User: I'm looking at a surface on a beta/gamma crystallin where exposed strands offer aromatic side chains and the loops beside them are rich in proline. A 63-residue minibinder covers it, mostly with its first helix. The sequence shown may be only one domain of the target.
Target sequence: MPTIRKTAGNLFAVALLAAGFSVATPAHVASAMSQTPCITGDLLHIWGHYTRPLIVGPSGPFEFCAANAGTMGLGPGAWVDKISTGNNDIQMNDANGATVRISRWNIVTYPNQPPNITSIQIF
Starting binder: SLAALLQMVIFNKFFALFELDEQIIGAIKRGGKEGEEEVKQLKEEIAQTEEELKQAEEALAAQ

Here is the predicted structure of the unmutated complex.
Amino acid sequence: MPTIRKTAGNLFAVALLAAGFSVATPAHVASAMSQTPCITGDLLHIWGHYTRPLIVGPSGPFEFCAANAGTMGLGPGAWVDKISTGNNDIQMNDANGATVRISRWNIVTYPNQPPNITSIQIF
Amino acid sequence: SLAALLQMVIFNKFFALFELDEQIIGAIKRGGKEGEEEVKQLKEEIAQTEEELKQAEEALAAQ
């Protein structure tokens, strides 16, 4: 009887969904960073919130963890409140065109003016 | 852990809503009878996805 741990099953399900989204947008996705459950401190860990200008539905907090080199878009209306880089050197790309480079093993919090981030890259 | 899984579900539901928002804007722009029917269908999908997001958020808060 296979010992399917919830962590392993969940990681496969999330990876398949992410791969499905990647196939839906093949032109700009080559090698993407891996979304993973937020269970270890060596992961890139983003705390943020979404605002939604068009869909009448919840704006709200999100948490997202990732590892491995690559770039992930966050979609429209993503505001980064806190970031823990873990064992990753990263860059956030601001909607205003600026870039923010943060080296590994750092925690940055934006209590008053969170940036509107369009994508995050792990080197 | 269940909390970590729920965080992933929540994040992915926001992405689903982004895609549906793009589709409903397109349907509104195309208009006509077909566009109106597509908008109805997309509103139902949006409502279902929002309910799933709310359930995941409530489940996470209970952790």
What holds the two together, and how far can I trust the answers?

Model: Whether each change helps or hurts binding is a computer prediction, as are the structures, and no experiment has checked either. In the starting model, the binder's F11 and F14 lie against the target's strand residues Y50 and F62. M8 and A4 sit by the target's P37, Q7 hydrogen-bonds to its E63, and F18, D21 and I25 lie along its 52-54 loop and nearby residues.

User: Trial 1 is F18->N. The old phenylalanine touches the target's Y50, R52, G75 and P76. What happens?

Model: The change is predicted to be strongly helpful, so N18 enters the reference. In the model, N18 hydrogen-bonds to the backbone of the target's T51 and P76, and the pose shifts. A likely reason is that a small polar side chain can satisfy polar backbone that phenylalanine cannot.

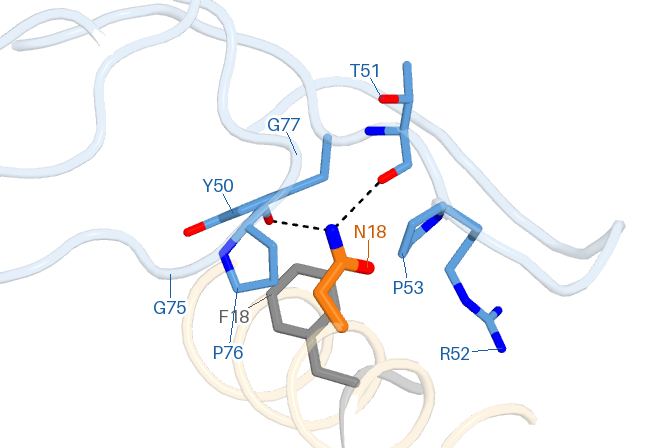
F18->N near the target's Y50, T51, R52 and P76, with the old side chain gray, the new one orange and the target's residues blue. In every panel, a dashed line is a polar contact in that particular model; only those that persist from model to model count as bonds in the text.

User: Trial 2 pairs E22->Q with E50->P. In the reference, E22 touches the target's P76, while E50, on the second helix, forms a salt bridge with R52 and touches P58.

Model: Together they are predicted to be strongly harmful, and the reference stands. Q22 still meets P76, but P50 has no steady target contact, and F11 loses Y50 and L74 as the pose shifts. Proline carries no charge to pair with R52, which probably contributes, though the pair can't be separated.

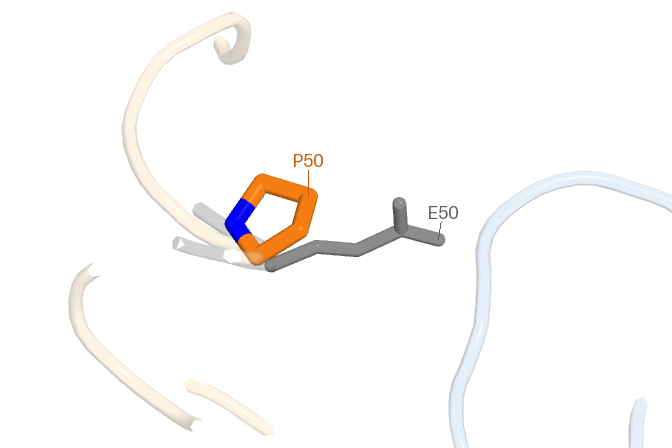
E50->P, with the old binder laid onto the new pose and no target residue close enough to be drawn.

User: Trial 3 is N18->L, at the position that hydrogen-bonds to the backbone of the target's T51 and P76.

Model: This one is predicted to be strongly harmful, and it is not carried forward. The model no longer places the binder with confidence, so any new contacts are unknown. Leucine's side chain can't form hydrogen bonds, which may be the cost.

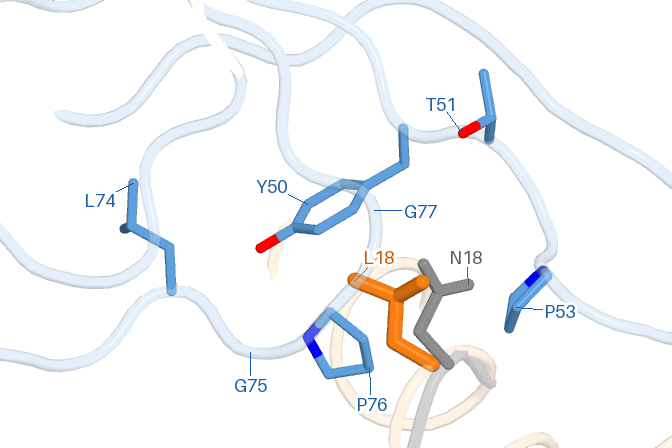
N18->L near the target's T51, P53 and P76, with the variant laid onto the earlier design's pose.

User: Trial 4 makes two changes, F11->W and E19->Q. F11 touches the target's Y50, F62, F64 and L74; E19 has no steady contact.

Model: The prediction is strongly harmful again, so the reference keeps F11 and E19. No reliable pose emerges. Tryptophan is bulkier than phenylalanine and may not fit among those four residues, but the E19 change came along with it.

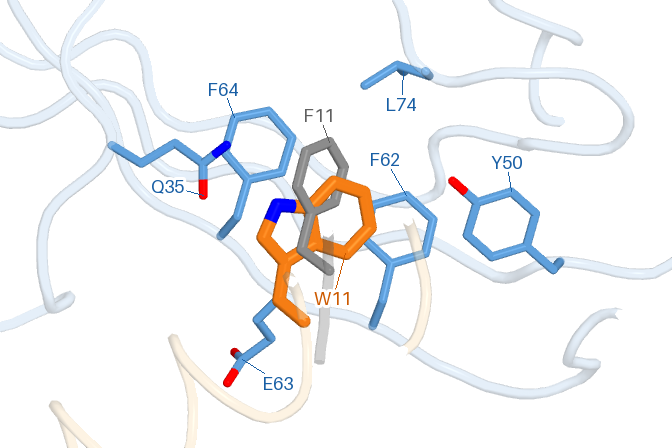
F11->W near the target's Y50, F62, F64 and L74.

User: Trial 5 moves to the second helix with L53->V. That leucine makes only a slight contact with the target's P58.

Model: It is predicted to be harmless, and the reference keeps L53. V53 has no steady target contact, while F11 gains Q35 and N18 gains P53. Little was at stake at this position, which fits the small effect.

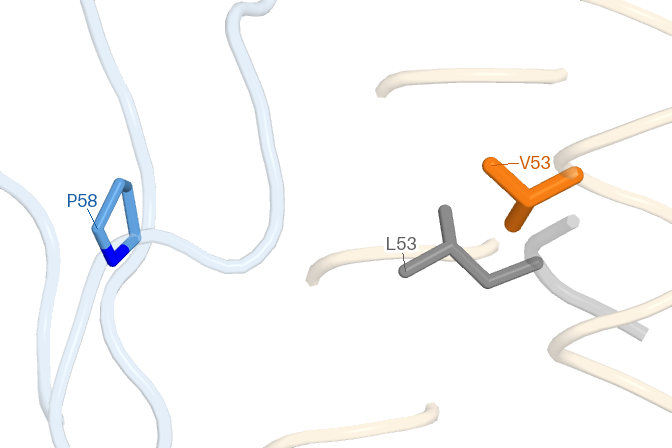
L53->V near the target's P58.

User: Trial 6 combines M8->A and K13->P. M8 lies against the target's Q35, T36 and P37, and K13 has no steady contact.

Model: Strongly harmful is the prediction, and neither change is kept. The binder loses its confident placement. Alanine is much smaller than methionine, and proline tends to break a helix; either could be responsible.

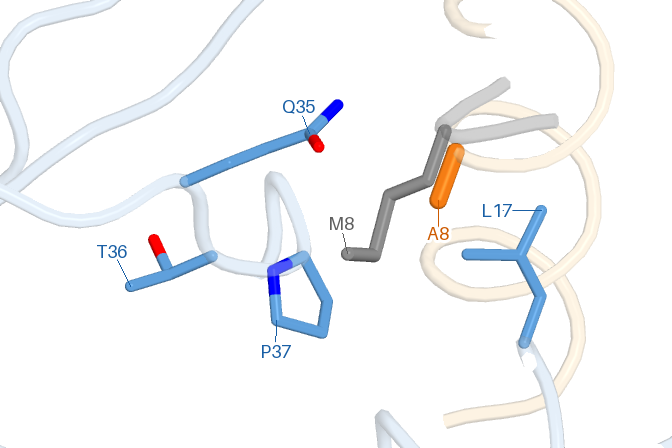
M8->A near the target's Q35, T36 and P37, with the variant laid onto the earlier design's pose.

User: Trial 7 is F14->W with K54->A. F14 touches the target's Y50, S59 and G60, while K54 touches nothing steadily.

Model: The pair is predicted to be helpful, and both changes join the reference. W14 keeps the old contacts and adds R52, and N18 gains P53 as the pose shifts. Tryptophan's larger aromatic surface is a plausible reason. A54 still has no steady contact, but its share isn't isolated.

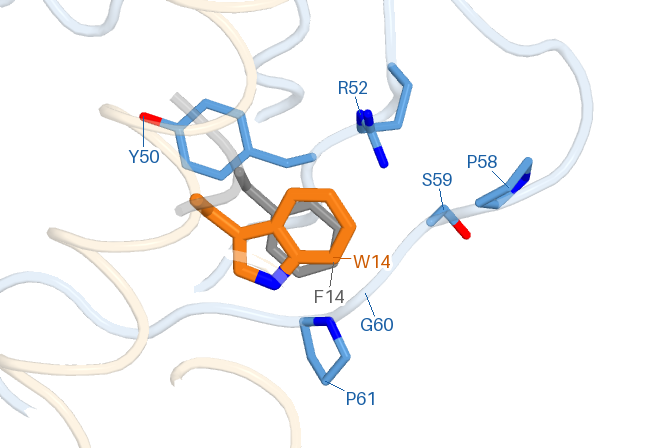
F14->W near the target's Y50, R52, S59 and G60.

User: Trial 8 tries K13->Q and E50->K. K13 makes no steady contact, and E50 holds its salt bridge with the target's R52.

Model: Together these are predicted to be strongly harmful, so the reference is unchanged. There is no trustworthy pose to read. K50 would put a positive charge where a negative one paired with the positive R52, a likely penalty, though K13->Q may also matter.

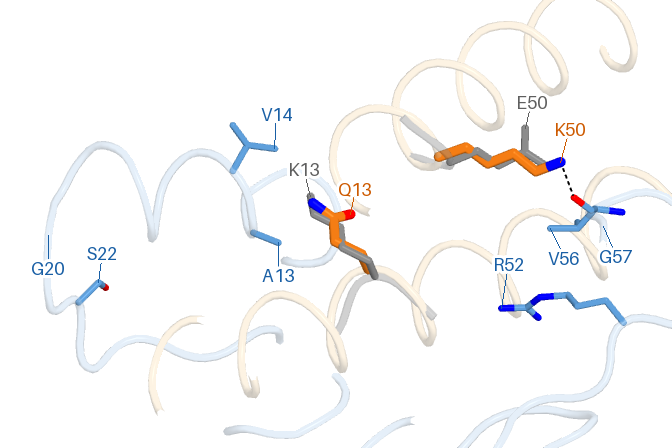
E50->K and K13->Q, with target residues including S22, R52 and V56 drawn.

User: Trial 9 brings F15->K and I24->V. F15 touches the target's H28, L74 and G75; I24 touches L54.

Model: The prediction is helpful, and the reference takes both. K15 hydrogen-bonds to the backbone of G73 and still touches L74, V24 keeps L54, and I25 gains P53 in a shifted pose. Lysine's polar end may suit exposed backbone better than phenylalanine, but the two changes aren't separated.

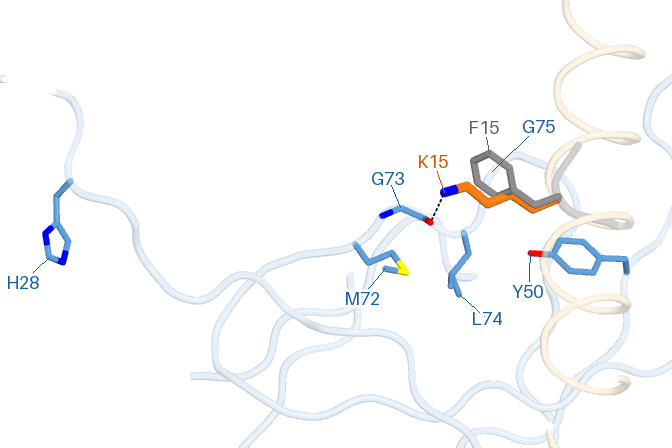
F15->K near the target's H28, G73, L74 and G75.

User: Trial 10 returns to position 18 with N18->I. The asparagine now touches the target's P53 and P76 as well as hydrogen-bonding to the backbone of T51 and P76.

Model: Isoleucine is predicted to be harmful here, so N18 stays. I18 touches Y50, R52 and P76, but both hydrogen bonds are gone, and K15 loses L74. The extra greasy contact apparently doesn't repay the lost polar ones.

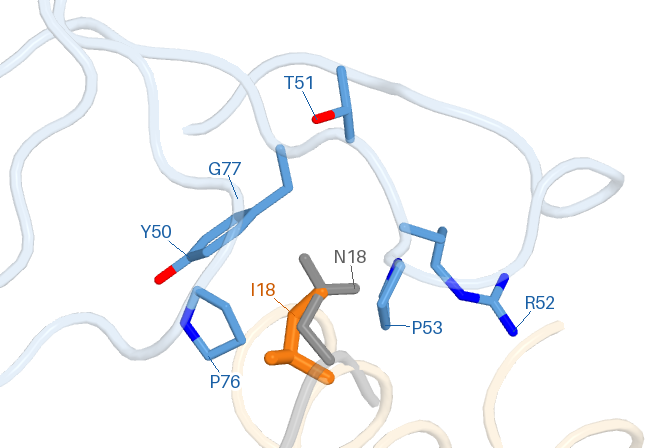
N18->I near the target's Y50, T51, R52, P53 and P76.

User: Trial 11 is F11->S plus I25->Y. F11 touches the target's Y50, F62, F64 and L74, and I25 touches P53 and L54.

Model: These are predicted to be harmful together, and the reference stays put. S11 hydrogen-bonds to the backbone of E63 but touches only F62 and F64, and Y25 keeps just L54. A4 loses P37, and Q7 loses its hydrogen bond to E63. Serine is probably too small to replace the aromatic ring, though Y25 could contribute.

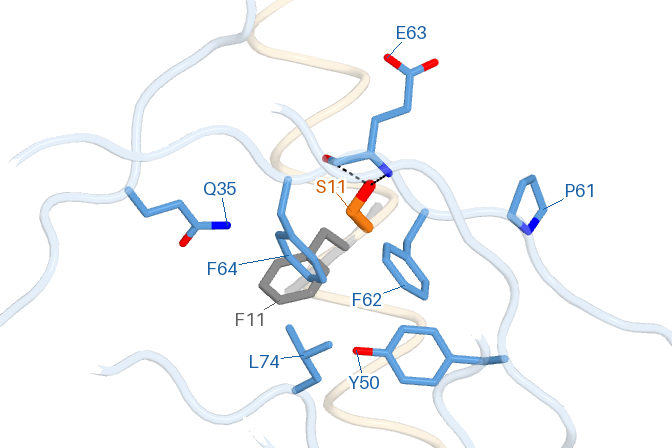
F11->S near the target's Y50, F62, E63, F64 and L74.

User: Trial 12 is D21->I. The aspartate touches the target's R52, P53 and L54, and forms a salt bridge with R52.

Model: This change is predicted to be strongly harmful, and D21 remains. The binder has no confident placement. Isoleucine has no charge to offer R52, the simplest explanation.

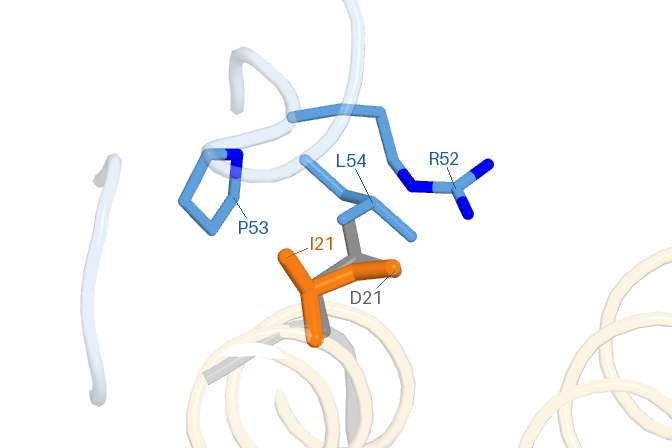
D21->I near the target's R52, P53 and L54, with the variant laid onto the earlier design's pose.

User: Trial 13 is A4->M, near the start of the first helix, where A4 touches the target's P37.

Model: Harmless, according to the prediction; the reference keeps alanine. M4 reaches C38 and I39 as well as P37, and F11 gains Q35 and M72. The contacts don't explain why these additions bring no gain.

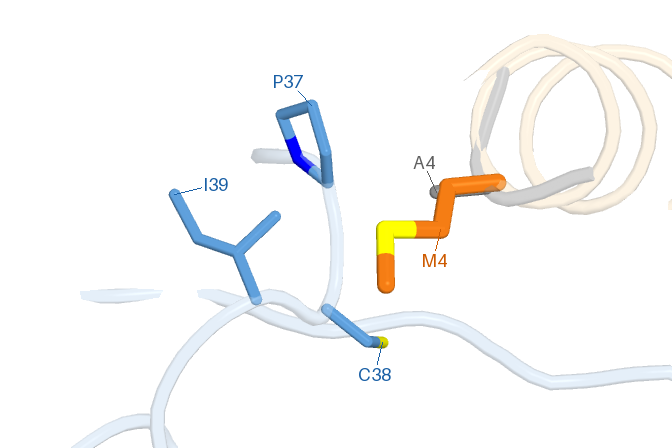
A4->M near the target's P37, C38 and I39.

User: Trial 14 joins F11->L and L17->F. F11 has its four contacts with the target's Y50, F62, F64 and L74; L17 touches R52.

Model: The pair is predicted to be strongly harmful and is dropped. L11 loses only L74, and F17 still touches R52, yet Q7 no longer touches E63 and N12 loses its hydrogen bond to Q35. Leucine lacks phenylalanine's aromatic ring, which may matter among aromatic neighbors, but either change could be to blame.

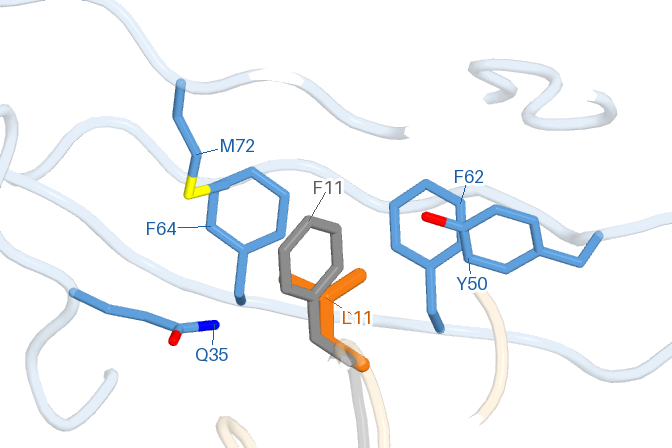
F11->L near the target's Y50, F62, F64 and M72, with the old binder laid onto the new pose.

User: Trial 15 makes W14->Y and N18->F together. W14 touches the target's Y50, R52, S59 and G60; N18 has its backbone hydrogen bonds to T51 and P76.

Model: It is predicted to be strongly harmful, leaving the reference as it was. Y14 hydrogen-bonds to the backbone of G60 but loses R52. F18 touches Y50, R52, G75, P76 and G77, without N18's hydrogen bonds. Losing those is a likely part of the cost, as with the other greasy side chains at 18.

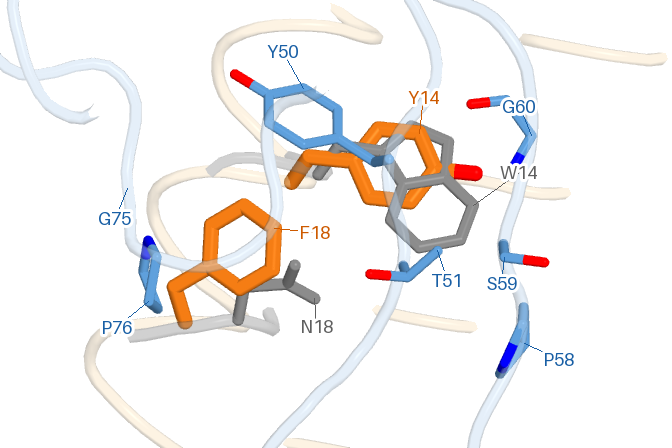
N18->F and W14->Y near the target's Y50, T51, S59, G60 and P76.

User: Trial 16 is D21->N, which is close to aspartate in size but has no charge. D21 still forms its salt bridge with the target's R52.

Model: It is predicted to be harmful, so aspartate stays. N21 touches I55 instead of R52, P53 and L54; L17 loses R52, and I25 loses P53. Since the sizes are similar, the missing negative charge is the likely cause.

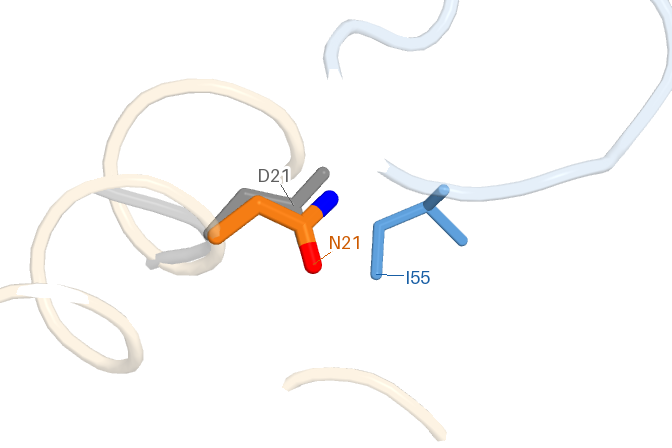
D21->N near the target's I55, with the old binder laid onto the new pose.

User: Trial 17 is M8->H. The methionine touches the target's Q35, T36 and P37.

Model: Histidine is predicted to be harmless, and the reference keeps M8. H8 gives up T36 and P37 but hydrogen-bonds to Q35. That polar contact may offset the lost greasy ones.

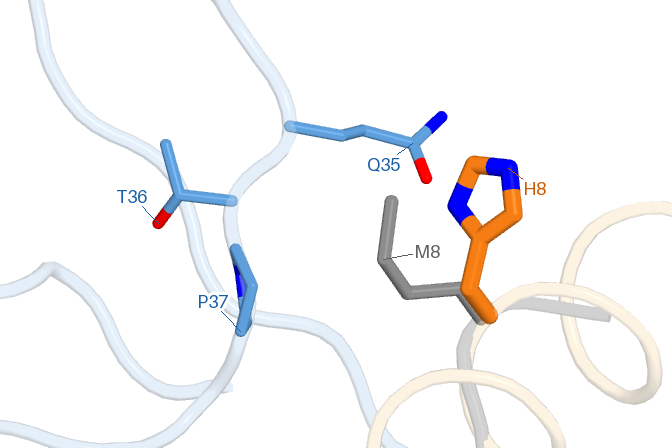
M8->H near the target's Q35, T36 and P37.

User: Trial 18 combines N12->H and W14->Q. N12 hydrogen-bonds to the target's Q35, and W14 touches Y50, R52, S59 and G60.

Model: Together they are predicted to be harmful, and neither is kept. H12 has no steady contact. Q14 hydrogen-bonds to the backbone of G60 and P61 but touches only Y50 otherwise. Glutamine lacks tryptophan's broad aromatic surface, a probable loss, though the lost N12 hydrogen bond may count too.

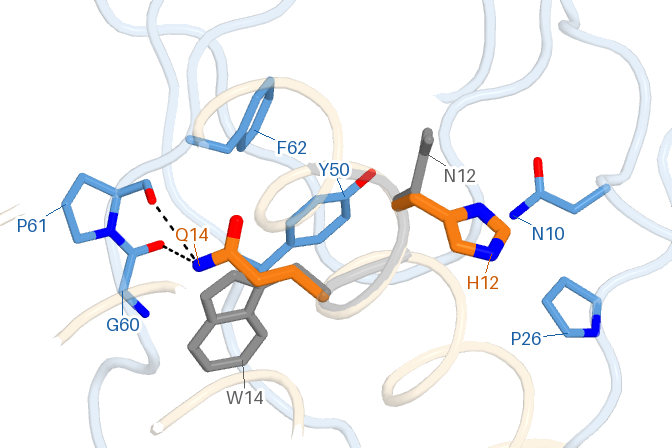
W14->Q and N12->H near the target's Y50, G60, P61 and F62, with the old binder laid onto the new pose.

User: Trial 19 is N18->S with E22->R. N18 has its two backbone hydrogen bonds, and E22 touches the target's P53 and P76.

Model: This pair is predicted to be harmful, so the reference holds. S18 keeps a hydrogen bond to the backbone of P76 but not T51, and R22 loses P53. K15 also loses its hydrogen bond to G73. Serine's shorter side chain may explain part of this, but R22 can't be ruled out.

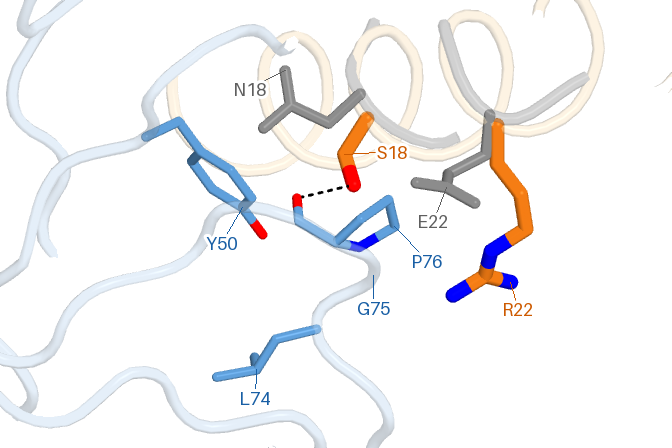
N18->S and E22->R near the target's Y50, L74, G75 and P76, with the old binder laid onto the new pose.

User: Which design is best overall?

Model: The reference set in trial 9, which carries F14->W, F15->K, F18->N, I24->V and K54->A. It is predicted to be strongly helpful compared with the start.
Best design: SLAALLQMVIFNKWKALNELDEQVIGAIKRGGKEGEEEVKQLKEEIAQTEEELAQAEEALAAQ

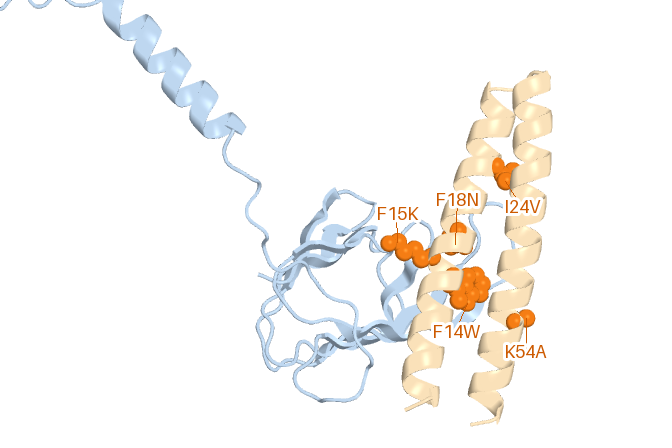
The whole final complex, with the target pale blue, the binder pale orange and the side chains that differ from the start shown as orange spheres.

User: So what does this target want from a binder?

Model: The predictions favor a first helix that mixes aromatic, polar and charged side chains. Position 11 wants phenylalanine against the target's Y50, F62, F64 and L74; tryptophan, leucine and serine all fare worse, though each came with a second change. Position 14 seems to want tryptophan's broad aromatic surface, again judged only in pairs.

Position 18 has the clearest lesson: asparagine, which hydrogen-bonds to the backbone of T51 and P76. Phenylalanine, leucine and isoleucine are each worse in single-change comparisons, so avoid greasy side chains there even when they add contacts. Serine also does worse, in a pair.

Around the target's R52, keep negative charge. D21 is well supported, since both single replacements are harmful; E50 probably helps too, but its replacements came in pairs. At 15, lysine looks suitable for reaching the G73 backbone, with its credit shared with V24.

Some places are more forgiving: 4 accepts alanine or methionine, 8 methionine or histidine, and 53 leucine or valine. Avoiding proline within the helices is sensible, though both trials that used it also changed something else.